How does a small helical protein hold a surface that mixes greasy side chains with charged ones? It must cover the former without stranding the latter away from water or a partner. Our target, the Spo0A C-terminal domain-containing protein from an unclassified Lachnoclostridium, poses this problem to a 65-residue minibinder. Every structure and outcome here is computed, and none is measured.

Target: MTKEEALIRSIVGPARCEVRTFACAVNITRHLLFCENLAQDDILVTKHIYPEVAARTGKSCAAVSRQIERMENLCWEHLGAEGQLTYIGRQLKDIRSPSDMLFYLAYYCHFNMPYYEVLREKPELLFGSAAKEISDVRTSQAFRAKASD

Starting binder: MTEKQLDRLISYVKVSMQLIKRIRESAEYMRENGPDGQTAKDIHNRIIMLGPFLEWMDDLMEEVL

Here is the predicted structure of the unmutated complex.
């Protein structure tokens, strides 16, 4: 059982559901974020994740999309206030994008920490380029202070 | 305020600015192309994401004030 499969099962419990396709999606998401170093906001689920899951599982992209969306919703249904604090790090009243679950679980698998605790310590993960721009902003601020003399 | 605290504050500000920029871009897209549900959801999700960063900036300032 992979780390991703074990995590998903810990959330959904003994529910009769196949978790391997969703676990594959979480694993690919984790790889894109932390091996390929793509910024979270630059990752498009339908472009960067679903096709790779389809290739690895031998399923069509349509089947993959439906299975992942079903599992995302199931995870949301099984997370109560306590589960949201444990795995996400904040209570969320409404999830308007179920695909955010992929990122919550990928962060948790990678750091063994809730998503928002990771972002509090590493805000640059959300945009990537923002971390580089933040370093450049310090340089630009010094430059602007000089210019406004 | 320590150098680490200042770097953290700047990081939160920068990420917040990027979120707002993406919200603005999405709103302008809908103005030019008509409203659509997916773009509206993206705006809402980024607004929700902005909240924690504002809280963390406030928390950080309380630590140093």
């Amino acid at each position: 059982m992979t780390k991703e499969e074990a995590l998903i099962r810990s959330i959904v419990g003994p529910a009769r559901c196949e978790v391997r396709t969703f676990a594959c999606a979480v694993n690919i998401t984790r790889h894109l974020l932390f091996c390929e170093n793509l910024a979270q906001d630059d990752i498009l689920v339908t472009k960067h994740i679903y096709p790779e899951v389809a290739a690895r599982t031998g399923k069509s992209c349509a089947a993959v999309s439906r299975q992942i969306e079903r599992m995302e919703n199931l995870c949301w249904e099984h997370l109560g206030a306590e589960g949201q604090l444990t795995y996400i790090g904040r209570q969320l009243k409404d999830i308007r994008s179920p695909s955010d679950m992929l990122f919550y679980l990928a962060y948790y698998c990678h750091f063994n920490m809730p998503y928002y605790e990771v972002l509090r310590e590493k805000p640059e993960l959300l945009f990537g380029s923002a971390a580089k721009e933040i370093s450049d902003v310090r340089t630009s601020q010094a430059f602007r202070a000089k210019a406004s003399d | 305020m320590t150098e680490k605290q200042l770097d953290r504050l700047i990081s939160y500000v920068k990420v917040s600015m990027q979120l707002i920029k993406r919200i603005r871009e999405s709103a302008e897209y809908m103005r030019e192309n008509g409203p659509d549900g997916q773009t509206a959801k993206d705006i809402h999700n980024r607004i929700i994401m902005l909240g924690p960063f504002l809280e963390w900036m406030d928390d950080l300032m309380e630590e140093v004030l």

Each mutant is made from, and compared with, the best design so far, called the template. Mutations are always in the binder.

Problem: In the model, do D7L and Y12P tighten or loosen the complex?

Solution: They loosen it greatly. Position 7 has no steady contact either way. Y12, on the first helix, packs against target R120 and P123 and hydrogen-bonds to the R120 backbone. Proline does none of this, and the binder shifts, plausibly because proline also disturbs the helix.

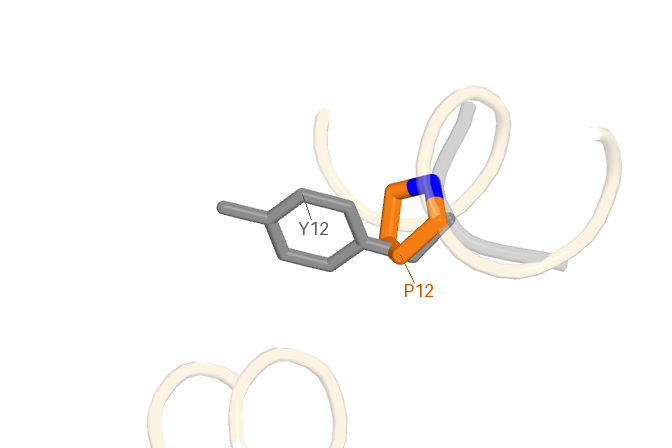
Y12P, with the old binder laid onto the new pose and no target residue near enough to draw; close-ups show old side chains gray, new ones orange and target residues blue. Dashes in these pictures mark polar contacts in a single prediction; only those that persist from model to model count as bonds in the text.

Problem: Is the L19Y, E55K mutant a predicted improvement in binding?

Solution: No, a large regression. L19 rests on target F127, whereas tyrosine only grazes target D41 and L126. On the second helix, E55K replaces a salt bridge to target R90 with a positive charge that finds no partner. Either loss could be responsible.

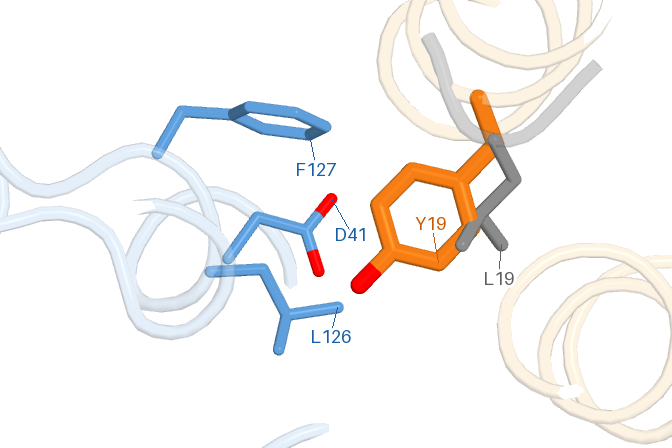
L19Y with target D41, L126 and F127.

Problem: Is the Y12K, K41Q mutant worth pursuing?

Solution: No, it is predicted to bind worse. Lysine keeps Y12's contacts with target R120 but loses P123, suggesting that the ring's packing matters. Binder position 41 gives up only a glancing contact with target R96.

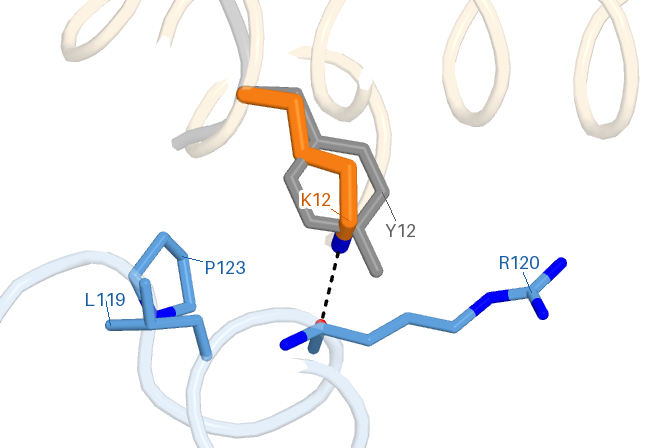
Y12K with target L119, R120 and P123.

Problem: How do N45S and W56L affect recognition of the target?

Solution: Predicted recognition suffers. S45 gains a hydrogen bond to target D100. But W56, on the second helix, spans target Y116, L119 and R120, and leucine reaches only R120. The smaller side chain probably leaves this patch underfilled.

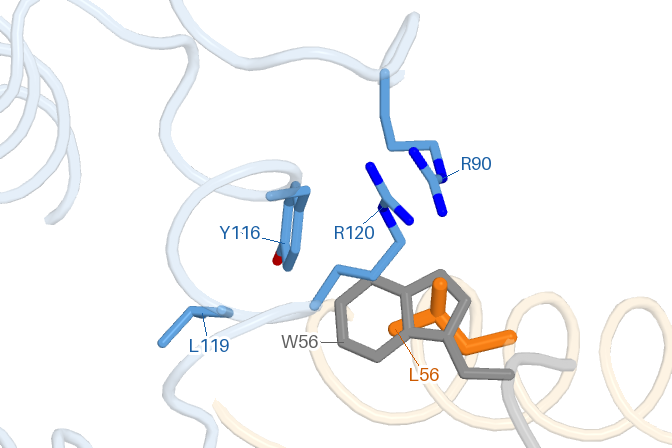
W56L with target R90, Y116, L119 and R120.

Problem: What is the expected outcome of R8A with W56R?

Solution: Probably much diminished binding. The model cannot place this mutant reliably. Alanine cannot make R8's salt bridge to target E121, and arginine at 56 would bring a like charge toward target R120.

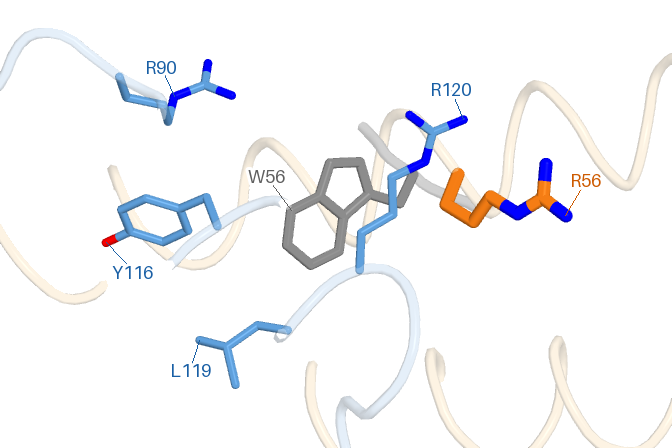
W56R with target R90, Y116, L119 and R120.

Problem: Do Q18F and W56A hold the target more firmly than the template does?

Solution: No, far less firmly in the model. F18 touches target F127, as glutamine does, but A56 scarcely reaches target R120. The binder shifts, and its L19 and R22 leave F127. Losing the large ring at 56 is the likelier cause.

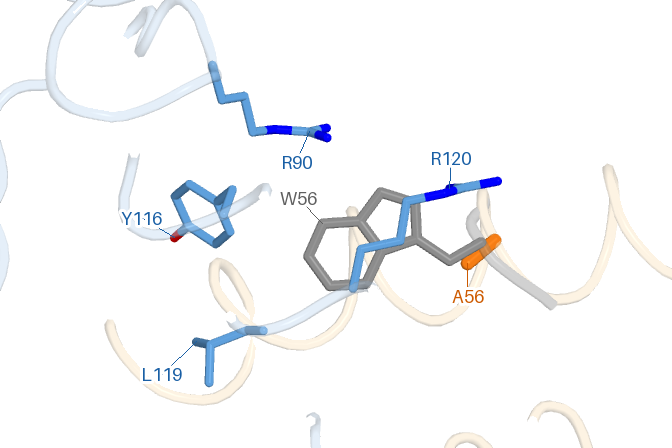
W56A with target R90, Y116, L119 and R120.

Problem: Do K14N and M49D tighten or loosen the modelled complex?

Solution: They tighten it, and this mutant becomes the template. M49, on the second helix, packs against target Y115, Y116 and L126. Aspartate instead forms a salt bridge with target R96 and a hydrogen bond with Y116, and binder N45 also settles against R96. Position 14 has no steady contact here, so the gain probably comes from D49 satisfying its polar neighbours, though it is not tested alone.

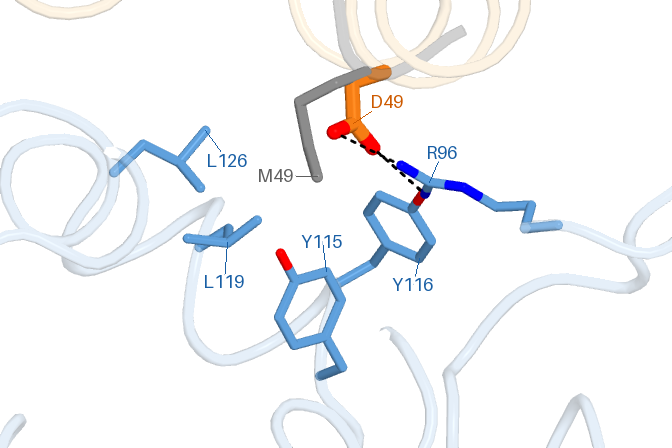
M49D with target R96, Y115, Y116, L119 and L126.

Problem: Does Q18W with W56D represent a predicted improvement?

Solution: No, a severe regression, with no dependable placement of the binder. Q18's contact with target F127 is handed to a much bulkier residue, while a short acid replaces the ring covering target Y116, L119 and R120. Having an arginine nearby evidently does not guarantee that aspartate will suit.

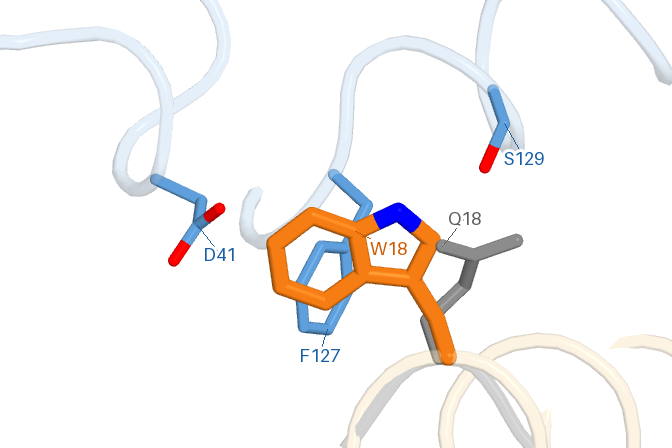
Q18W laid onto the earlier design's pose, with target D41, F127 and S129.

Problem: Is the L19Q, I48T mutant worth pursuing?

Solution: Not for binding, which is predicted to be about unchanged. Glutamine lies against target F127 as leucine does, presumably using its methylene groups. Threonine loses I48's packing on target R96, a contact that appears dispensable.

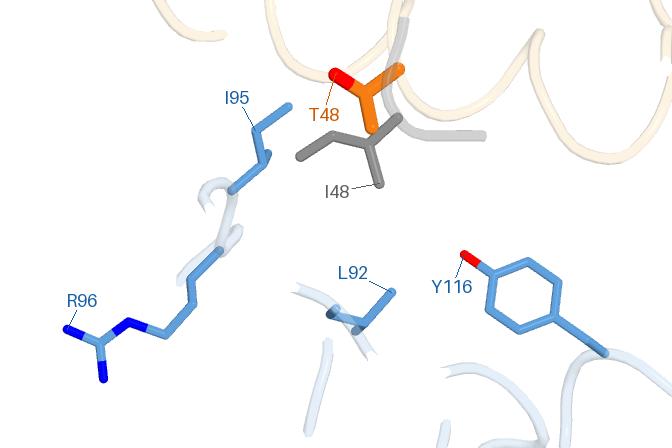
I48T with target L92, I95, R96 and Y116.

Problem: What do K41R and R46H do to recognition?

Solution: It looks essentially the same in the model. Binder position 41 only brushes the target loop around R96 with either residue. Histidine loses R46's salt bridge to target D41, perhaps tolerably because binder R22 also pairs with that aspartate.

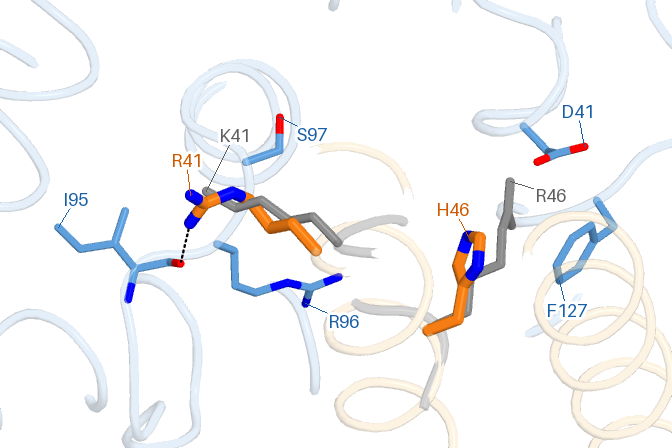
K41R and R46H with target D41, I95, R96, S97 and F127.

Problem: What should we expect from Q18Y with N45W?

Solution: Probably diminished binding. Tyrosine extends position 18's reach from target F127 to A130, A131 and I134, binder N14 meets A131, and W45 packs on target R96 as asparagine does. These contacts do not explain the decline.

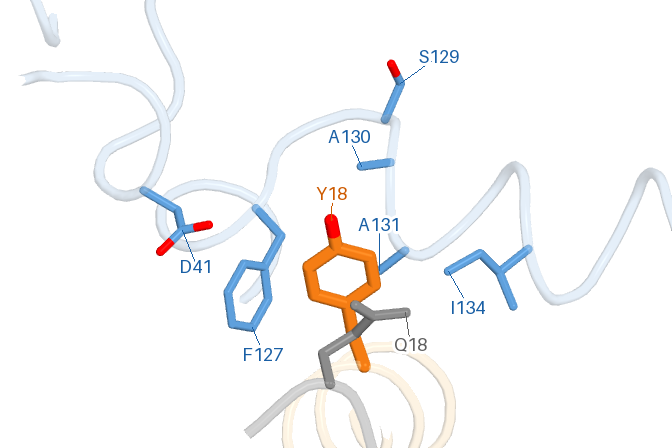
Q18Y with target D41, F127, S129, A130, A131 and I134.

Problem: Do Q18E and K41G leave the target more firmly bound?

Solution: No, less firmly, by prediction. E18 still touches target F127, and G41 loses only faint contacts with target I95 and R96. The cost may lie in putting charge beside a nonpolar surface, or glycine in a helix.

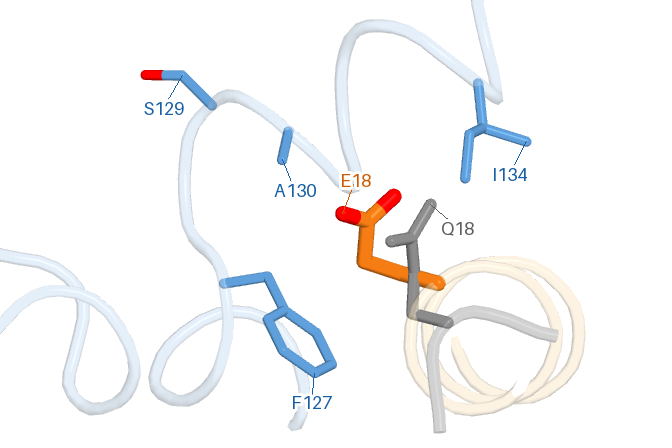
Q18E with target F127, S129, A130 and I134.

Problem: In the model, do Q18M and W56F tighten or loosen the complex?

Solution: They tighten it, and both pass into the template. Methionine adds target A130, A131 and I134 to glutamine's contact with F127. F56 keeps target Y116 and R120, while binder F53 takes over L119. Tyrosine reaches the same residues from position 18, so a flexible, nonpolar chain may simply fit them better, but the credit cannot be divided between these mutations.

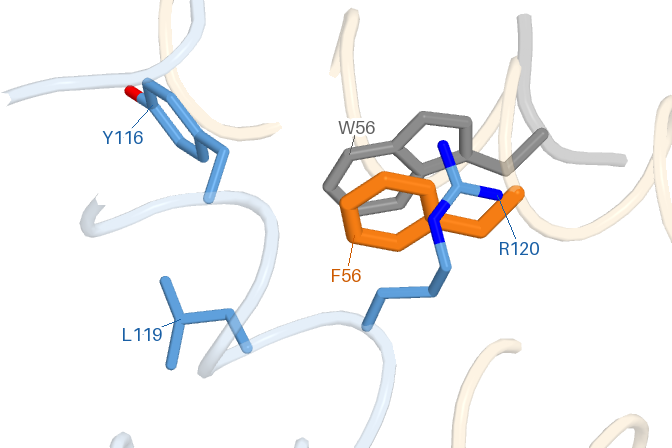
W56F with target Y116, L119 and R120.

Problem: Is the M18L, G37P mutant an improvement?

Solution: No, predicted binding is neither better nor worse. Leucine covers the same target F127, A130, A131 and I134, suggesting that either aliphatic chain serves. Position 37 makes no steady contact before or after. The template keeps M18 and G37.

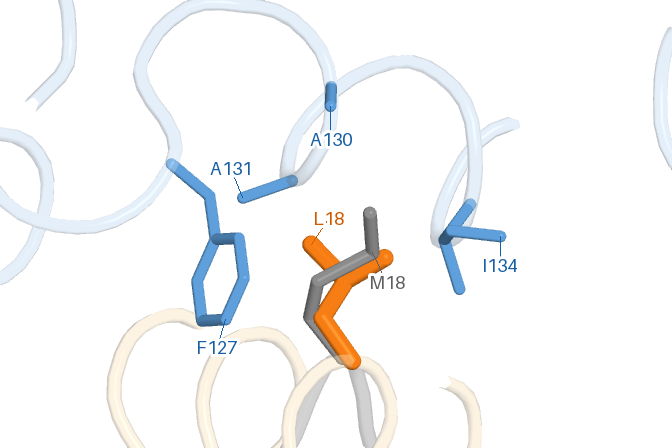
M18L with target F127, A130, A131 and I134.

Problem: Is the R22Y, F53K mutant worth pursuing?

Solution: No, it is predicted to bind far worse, and its position on the target is uncertain. Tyrosine cannot replace R22's salt bridge to target D41. Lysine would put charge where F53 nestles against target L119, P123 and L126, a nonpolar patch unlikely to compensate for lost water.

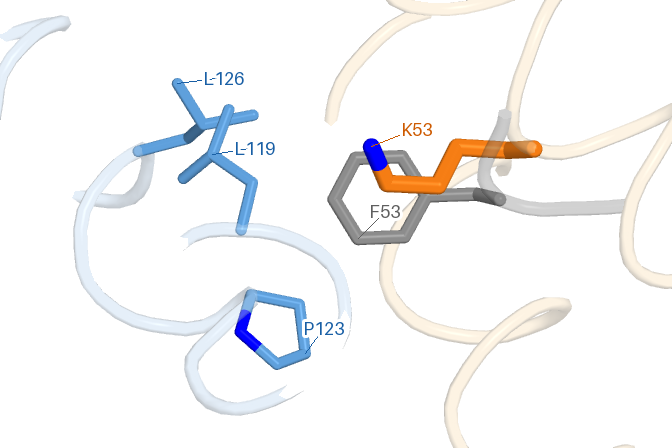
F53K with target L119, P123 and L126.

Problem: How does recognition respond to L19T and D59L?

Solution: It suffers in the model. Threonine, shorter than leucine or glutamine, hardly reaches target F127. L59 forfeits the salt bridge to target R120, and binder R8 loses its hydrogen bond to that residue's backbone. Both mutations may contribute.

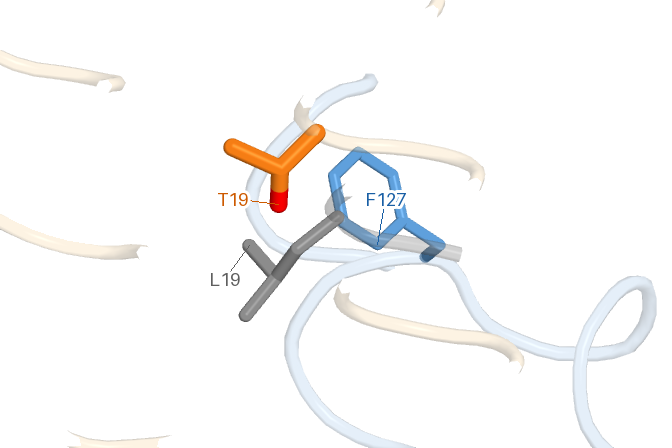
L19T with target F127.

Problem: What is the expected outcome of L19M with F56E?

Solution: Probably a steep drop in binding, and no credible arrangement of the complex emerges. Methionine is a mild substitute for the leucine on target F127, so suspicion falls on glutamate, which removes the ring lying against target Y116 and R120.

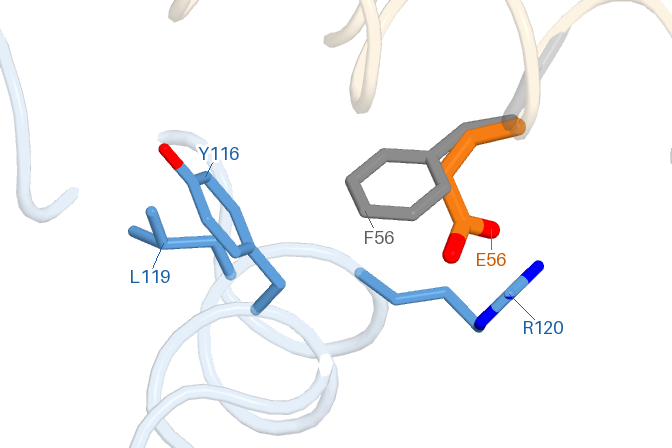
F56E laid onto the earlier design's pose, with target Y116, L119 and R120.

Problem: Is the target held more firmly with N14Y and R22L?

Solution: No, much less firmly in the prediction. Y14 trades asparagine's contact with target A131 for P123, E124, F127 and I134, including a backbone hydrogen bond to I134. L22 touches target D41 but cannot pair with its charge. The binder shifts, pulling Y12 off target R120 and bringing binder R8 close to that like charge. The new contacts seem to come at the expense of the original fit.

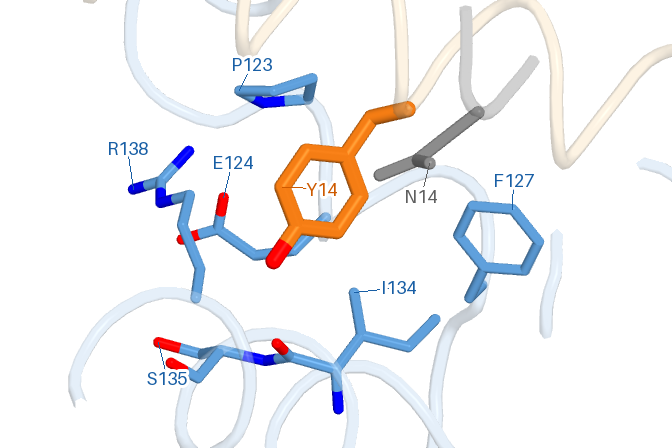
N14Y, with the old binder laid onto the new pose, and target P123, E124, F127, I134, S135 and R138.

Problem: Do Y12Q and E55Y tighten or loosen the modelled complex?

Solution: They loosen it sharply. Glutamine keeps Y12's backbone hydrogen bond and its contact with target P123, but stops packing on R120. Y55 loses the salt bridge to target R90, and binder F53 leaves target L119. Either mutation could account for the decline.

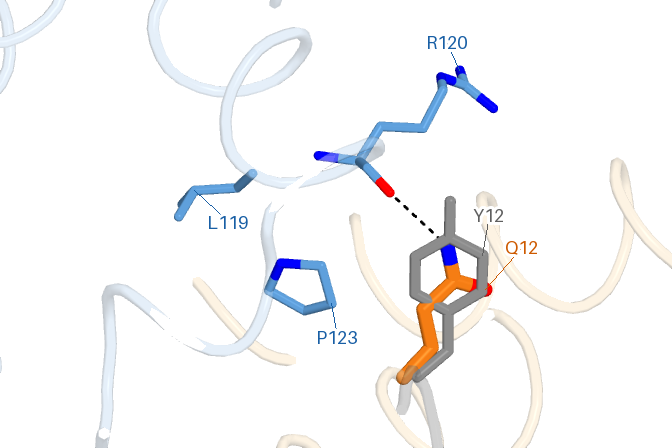
Y12Q with target L119, R120 and P123.

The best design carries K14N, Q18M, M49D and W56F, and is predicted to bind far better than the start, with a confidently modelled interface.

Final binder: MTEKQLDRLISYVNVSMMLIKRIRESAEYMRENGPDGQTAKDIHNRIIDLGPFLEFMDDLMEEVL

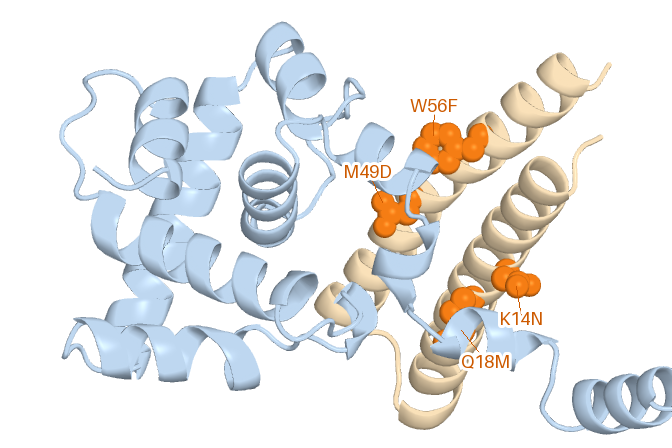
The final complex, with the target pale blue, the binder pale orange and side chains that differ from the start as orange spheres.

So what does this target want? Since mutations come in pairs, each preference is an inference. The predictions favor an aromatic core in the binder: tyrosine at 12 against target R120 and P123, phenylalanine at 53 against target L119, P123 and L126, and phenylalanine or tryptophan at 56 against target Y116 and R120. They favor methionine or leucine at 18, stretching from target F127 to I134, and leucine or glutamine at 19 to reach F127.

Around that core they favor complementary charges: binder D49, E55 and D59 facing target R96, R90 and R120, and binder R8 and R22 facing target E121 and D41. Binder positions 37, 46 and 48 look more forgiving. The predictions disfavor small or charged residues at the aromatic positions, giving up the salt bridges at 22, 55 and 59, and added bulk that gains contacts while displacing the binder.